The target is a bacterial GIY-YIG domain-containing protein. Its binding site is a mostly helical stretch where isoleucines and tyrosines sit among charged side chains, most of them positive.

Target sequence: MFYYTYIIQSQKNNSLYIGYTTNLPKRLKVHNLGLSQSTKPFIPYKLIFYEAFLNRIDAKSREIYLKSGYGRKTINKLLNKYL

The starting design is a 70-residue helical minibinder: DLDEVFAEGASSGEAEKRKFARELARGLLSLKRNGELSEEEARLIYEMLASKMREIGFDFESVYRELEAQ

Backbone model:
Amino acid sequence: MFYYTYIIQSQKNNSLYIGYTTNLPKRLKVHNLGLSQSTKPFIPYKLIFYEAFLNRIDAKSREIYLKSGYGRKTINKLLNKYL
Amino acid sequence: DLDEVFAEGASSGEAEKRKFARELARGLLSLKRNGELSEEEARLIYEMLASKMREIGFDFESVYRELEAQ
């Protein structure tokens, strides 16, 4: 079973949201239906990146890191051409 | 990736290391307080972060305890 750390981008203001899930399609629908308070003001979102881990701790640790200032630098490197 | 960032951070000043440590601690505390981590999971992540910050000469525990008390 895979655990996902993901990045979605608002199509309204280009803001990024970093999250965790075991079901990417379902989680993206939850965001875009406005059922998540943290992302509701700026729906719709597009999935732009994800990583899959076999261990939940690795996925959660990655989420913590990507939400940091150094994590933003990593995102800019990973998505250099897209962003 | 975390190893690369911590290696890059080894040459950083104390203030930059402290800022990074605060961001990691806030992230961990947020997941713990929101019920997204069990006690054991939170402890394992804490120990990993503390160990890596120690490798670059920074005391993660003091920052974590400061933010935890808030």
């Amino acid at each position: 079973m895979f655990y996902y750390t993901y990045i979605i981008q608002s199509q309204k203001n280009n803001s990024l949201y970093i999250g965790y899930t075991t079901n990417l399609p379902k989680r993206l629908k939850v965001h875009n239906l406005g059922l998540s308070q943290s992302t509701k003001p700026f729906i719709p979102y597009k999935l732009i990146f994800y990583e899959a881990f076999l261990n939940r701790i690795d996925a959660k640790s990655r989420e913590i890191y990507l939400k940091s200032g150094y994590g933003r630098k990593t995102i800019n490197k990973l998505l250099n051409k897209y962003l | 990736d975390l190893d690369e960032v911590f290696a890059e951070g080894a040459s950083s000043g104390e203030a930059e290391k402290r800022k990074f440590a605060r961001e990691l601690a806030r992230g961990l505390l947020s997941l713990k307080r929101n019920g997204e981590l069990s006690e054991e999971e939170a402890r394992l992540i804490y120990e990993m972060l503390a160990s890596k910050m120690r490798e670059i000469g920074f005391d993660f525990e003091s920052v974590y305890r400061e933010l935890e008390a808030q």

All structures and outcomes here are computed predictions, not laboratory measurements. Each trial makes one replacement in the reference, the best binder design so far, and is compared with it.

## Trial 1: M48T

Problem: Does a shorter, polar side chain suit position 48 in helix 3?

Solution: M48T is predicted to bind worse. Methionine only grazes the target's S61, and threonine makes no lasting contact. So faint a contact may not fully explain the drop.

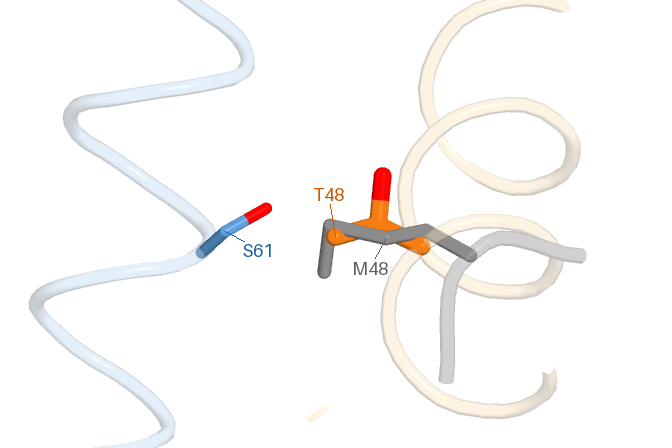
M48T beside target S61, with the old side chain gray, the new one orange and target residues blue. The close-ups each come from a single predicted structure, whose polar contacts are dashed; the description keeps to bonds found in a majority of the models.

## Trial 2: E41V

Problem: What happens when valine replaces a glutamate in helix 3?

Solution: E41V is a far poorer predicted binder. Glutamate forms a salt bridge with target R56 and rests against I57, while the variant cannot be placed reliably on the target. Short, uncharged valine probably removes an anchor.

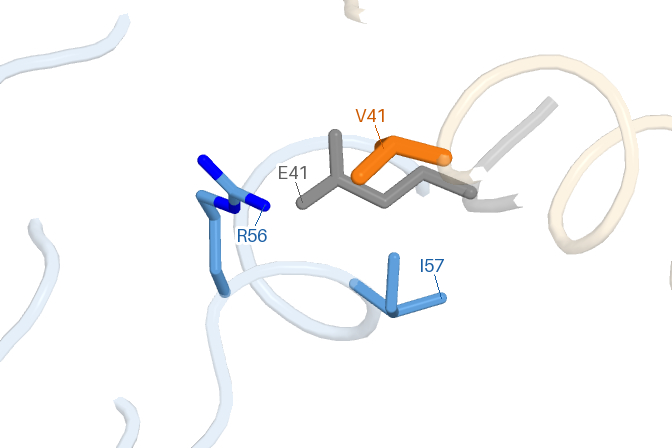
E41V with target R56 and I57.

## Trial 3: I45E

Problem: How does a negative charge fare at position 45 in helix 3?

Solution: I45E is predicted to diminish binding greatly. Isoleucine nestles against the target's I57 and I64, and with glutamate no dependable binding arrangement emerges. Burying a charge against these hydrophobic residues is likely costly.

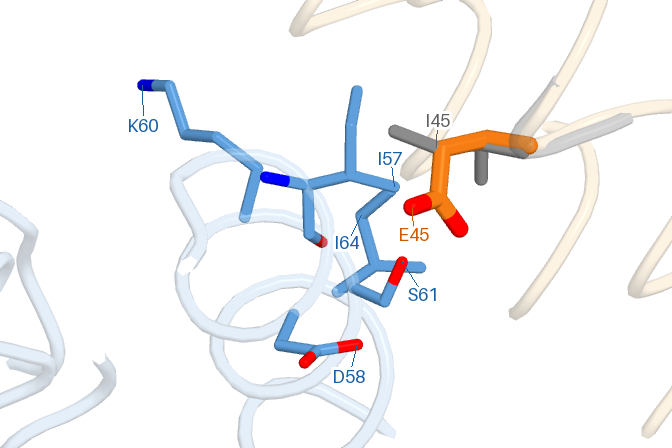
I45E, overlaid on the reference pose, with target I57, D58, K60, S61 and I64.

## Trial 4: F20I

Problem: What does trading an aromatic ring for isoleucine do in helix 2?

Solution: F20I comes out behind in the prediction. Phenylalanine spans target Y65, S68 and Y70, whereas isoleucine reaches only Y70. Binder E23 shifts its packing from S68 to Y70, and binder D1 gains a backbone hydrogen bond to Y65, but these apparently cannot make up for the broad ring.

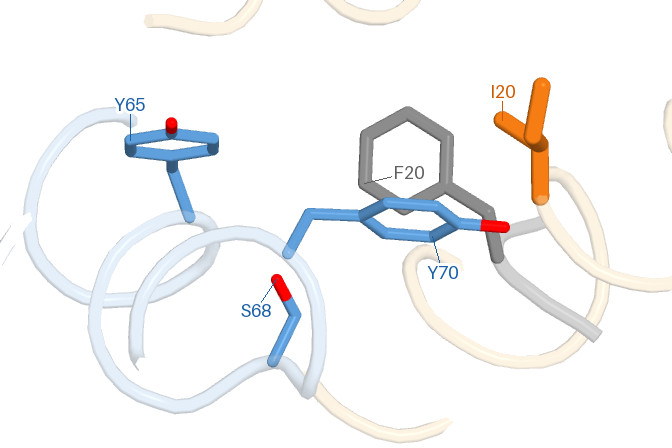
F20I with target Y65, S68 and Y70.

## Trial 5: M48K

Problem: Does a long, positive side chain suit position 48?

Solution: M48K leaves predicted binding about the same, so methionine stays. Lysine turns the glancing contact with target S61 into packing and forms a salt bridge with D58. The cost of pulling those charges from water may cancel the gain.

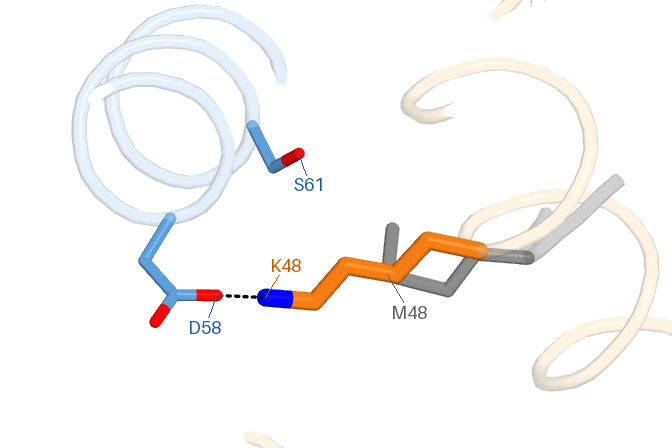
M48K with target D58 and S61.

## Trial 6: V5A

Problem: What follows from shrinking position 5 in helix 1?

Solution: V5A is predicted to bind far better and becomes the reference. Like valine, alanine lies against target Y65 and Y70. Binder D1 gains a backbone hydrogen bond to Y65, while binder E8 now meets Y70 and forms a salt bridge with target K73. The smaller, helix-friendly residue plausibly lets helix 1 settle closer.

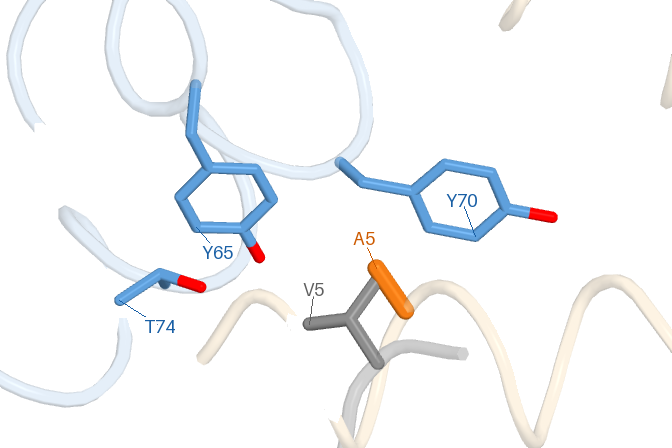
V5A with target Y65, Y70 and T74.

## Trial 7: L24M

Problem: How does flexible methionine compare with leucine in helix 2?

Solution: L24M is a poorer predicted binder. Leucine only brushes target I64, Y65 and S68. Methionine presses against I64 and Y65, but binder F20 loses its contact with S68, suggesting that the longer chain disturbs its neighbor.

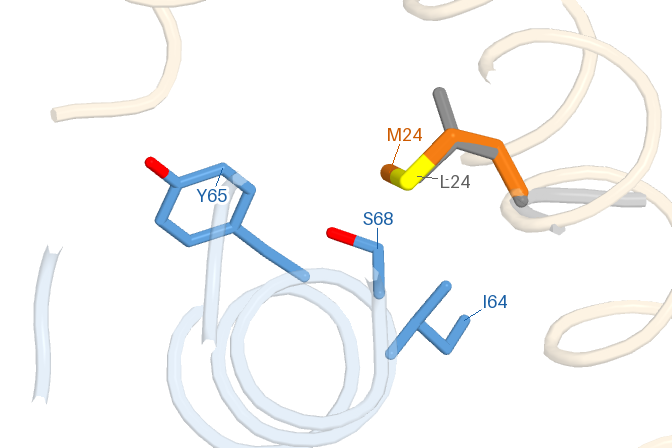
L24M with target I64, Y65 and S68.

## Trial 8: E36D

Problem: What if loop position 36 keeps its charge on a shorter side chain?

Solution: E36D is predicted to diminish binding. Both residues make a backbone hydrogen bond to target R56, but only glutamate forms a salt bridge with K60. That reach seems to outweigh its unfavorable closeness to the target's negative E63.

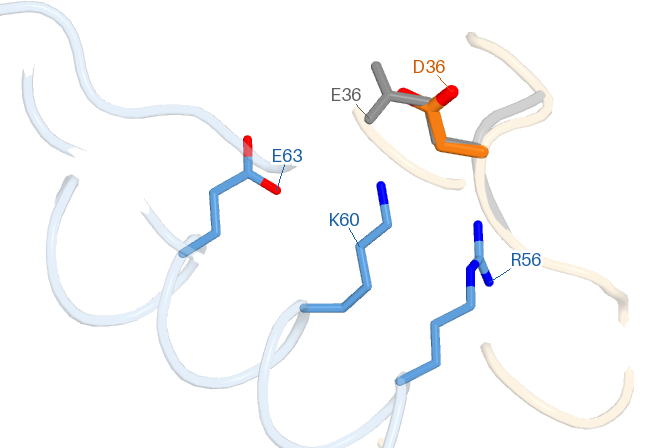
E36D with target R56, K60 and E63.

## Trial 9: E36N

Problem: How does a neutral amide fare in the same place?

Solution: E36N comes out far behind in the prediction. The backbone bond to target R56 survives, but the K60 bridge goes, as does binder E16's hydrogen bond to target Y70. Since asparagine is about the size of aspartate, the steeper fall suggests that negative charge helps even without a bridge.

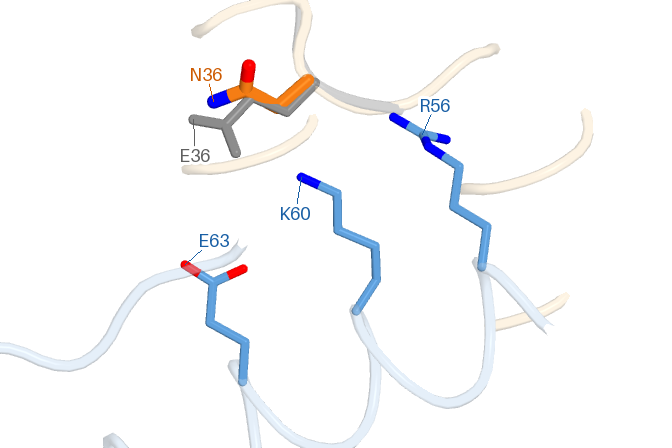
E36N with target R56, K60 and E63.

## Trial 10: A5Y

Problem: What does an aromatic ring do at position 5?

Solution: A5Y is predicted to bind worse. Tyrosine still contacts target Y65 and Y70, and binder E16 gains packing against Y70. However, binder D1 loses its backbone bond to Y65 and binder E8 its bridge to target K73, as though the bulk props helix 1 away.

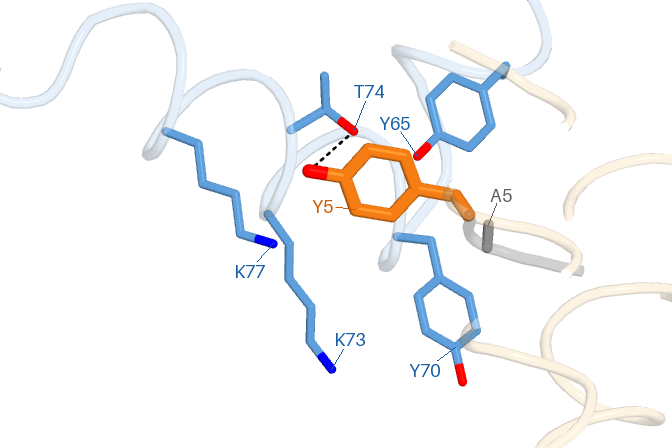
A5Y with target Y65, Y70, K73, T74 and K77.

## Trial 11: E8A

Problem: What happens when helix 1's E8 is trimmed to alanine?

Solution: E8A comes out roughly level in the prediction and is not kept. Alanine still touches target Y70 but gives up the salt bridge with K73, which therefore seems to contribute little.

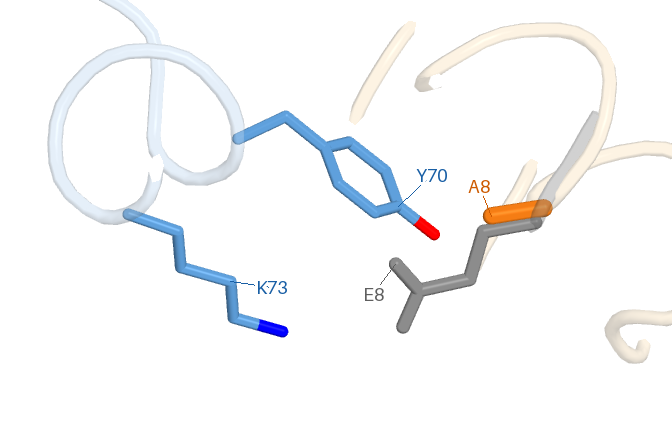
E8A with target Y70 and K73.

## Trial 12: E8Q

Problem: What if position 8 keeps its length but loses its charge?

Solution: E8Q is predicted to bind about as well, and the reference stands. Again the contact with target Y70 remains and the K73 bridge goes. That bridge is thus unlikely to explain the gain from V5A.

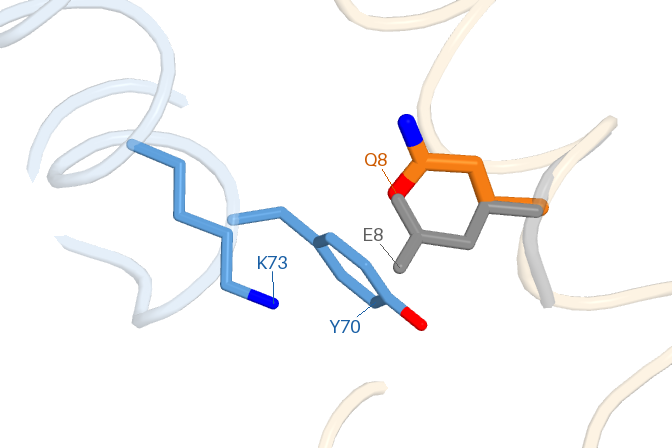
E8Q with target Y70 and K73.

## Trial 13: E16R

Problem: What does reversing a charge in helix 2 do?

Solution: With E16R, predicted binding is essentially unchanged, so glutamate stays. Arginine drops the hydrogen bond to target Y70 and sits near the positive K73. Both changes look unfavorable, so the contacts do not explain the tie.

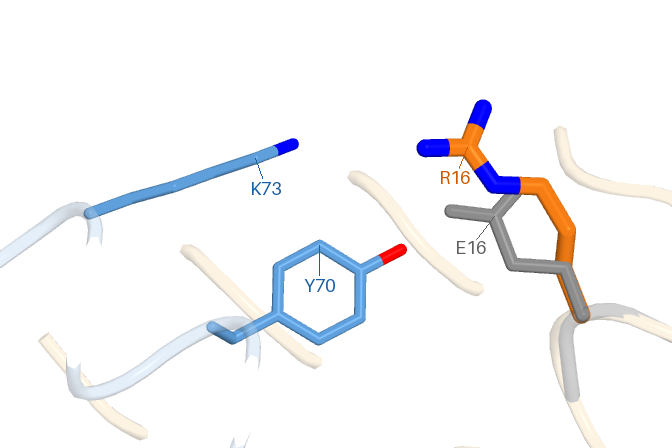
E16R with target Y70 and K73.

## Trial 14: M53F

Problem: How does phenylalanine fare at position 53 in helix 3?

Solution: M53F is predicted to boost binding and joins V5A in the reference. Neither side chain has a persistent target contact, but binder L24 now packs against target I64. The effect is probably indirect, perhaps through the binder's internal packing.

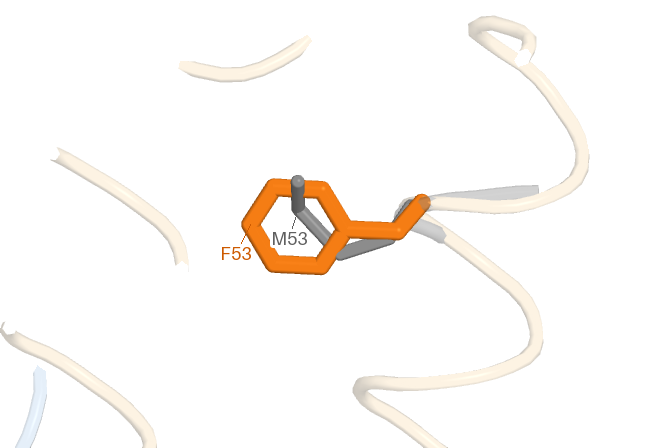
M53F, with no target residue near enough to draw.

## Trial 15: G9L

Problem: What happens when leucine replaces a glycine in helix 1?

Solution: G9L is a better predicted binder and is carried forward. Glycine scarcely reaches target Y70, whereas leucine lies against it. Leucine likely buries more of the ring and may also steady the helix.

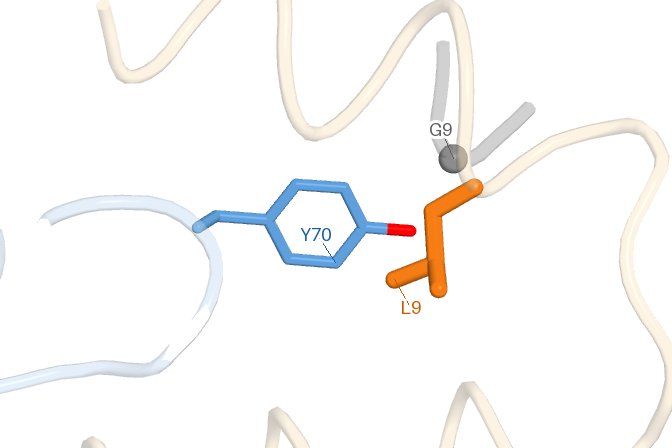
G9L with target Y70.

## Trial 16: E36R

Problem: Does a positive charge suit loop position 36?

Solution: E36R is predicted to bind worse. The salt bridge with target K60 disappears, and the backbone hydrogen bond moves from R56 to K60. Arginine also lands near the target's R27, where repulsion probably adds to the cost.

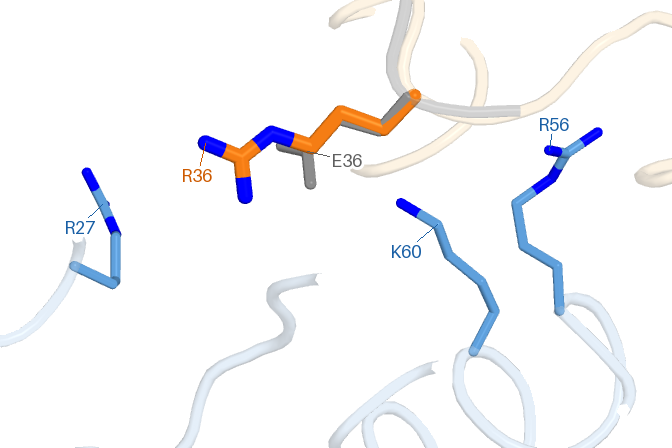
E36R with target R27, R56 and K60.

## What this target wants

The best design overall is V5A/G9L/M53F, predicted to bind far better than the start, with a confidently modelled interface.

Final sequence: DLDEAFAELASSGEAEKRKFARELARGLLSLKRNGELSEEEARLIYEMLASKFREIGFDFESVYRELEAQ

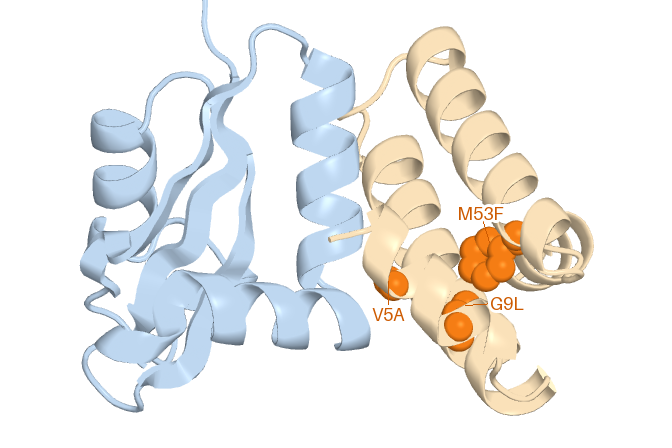
The final complex, with the target pale blue, the binder pale orange and the V5A/G9L/M53F side chains as orange spheres.

The predictions favor a fitted hydrophobic surface around the target's Y65 and Y70: small alanine at binder position 5, leucine at 9 and an aromatic ring at 20. Around target I57 and I64, they favor hydrophobic I45 and leucine at 24, perhaps supported indirectly by F53.

They also favor glutamates at binder positions 36 and 41, paired with target K60 and R56. Charge seems to matter less at 8, 16 and 48, so a salt bridge alone promises little. The predictions argue against bulk at 5, a smaller side chain at 20, methionine at 24, threonine at 48, and shortening or reversing the charge at 36. Above all, they disfavor losing the negative charge to asparagine at 36 or valine at 41, and burying one at 45.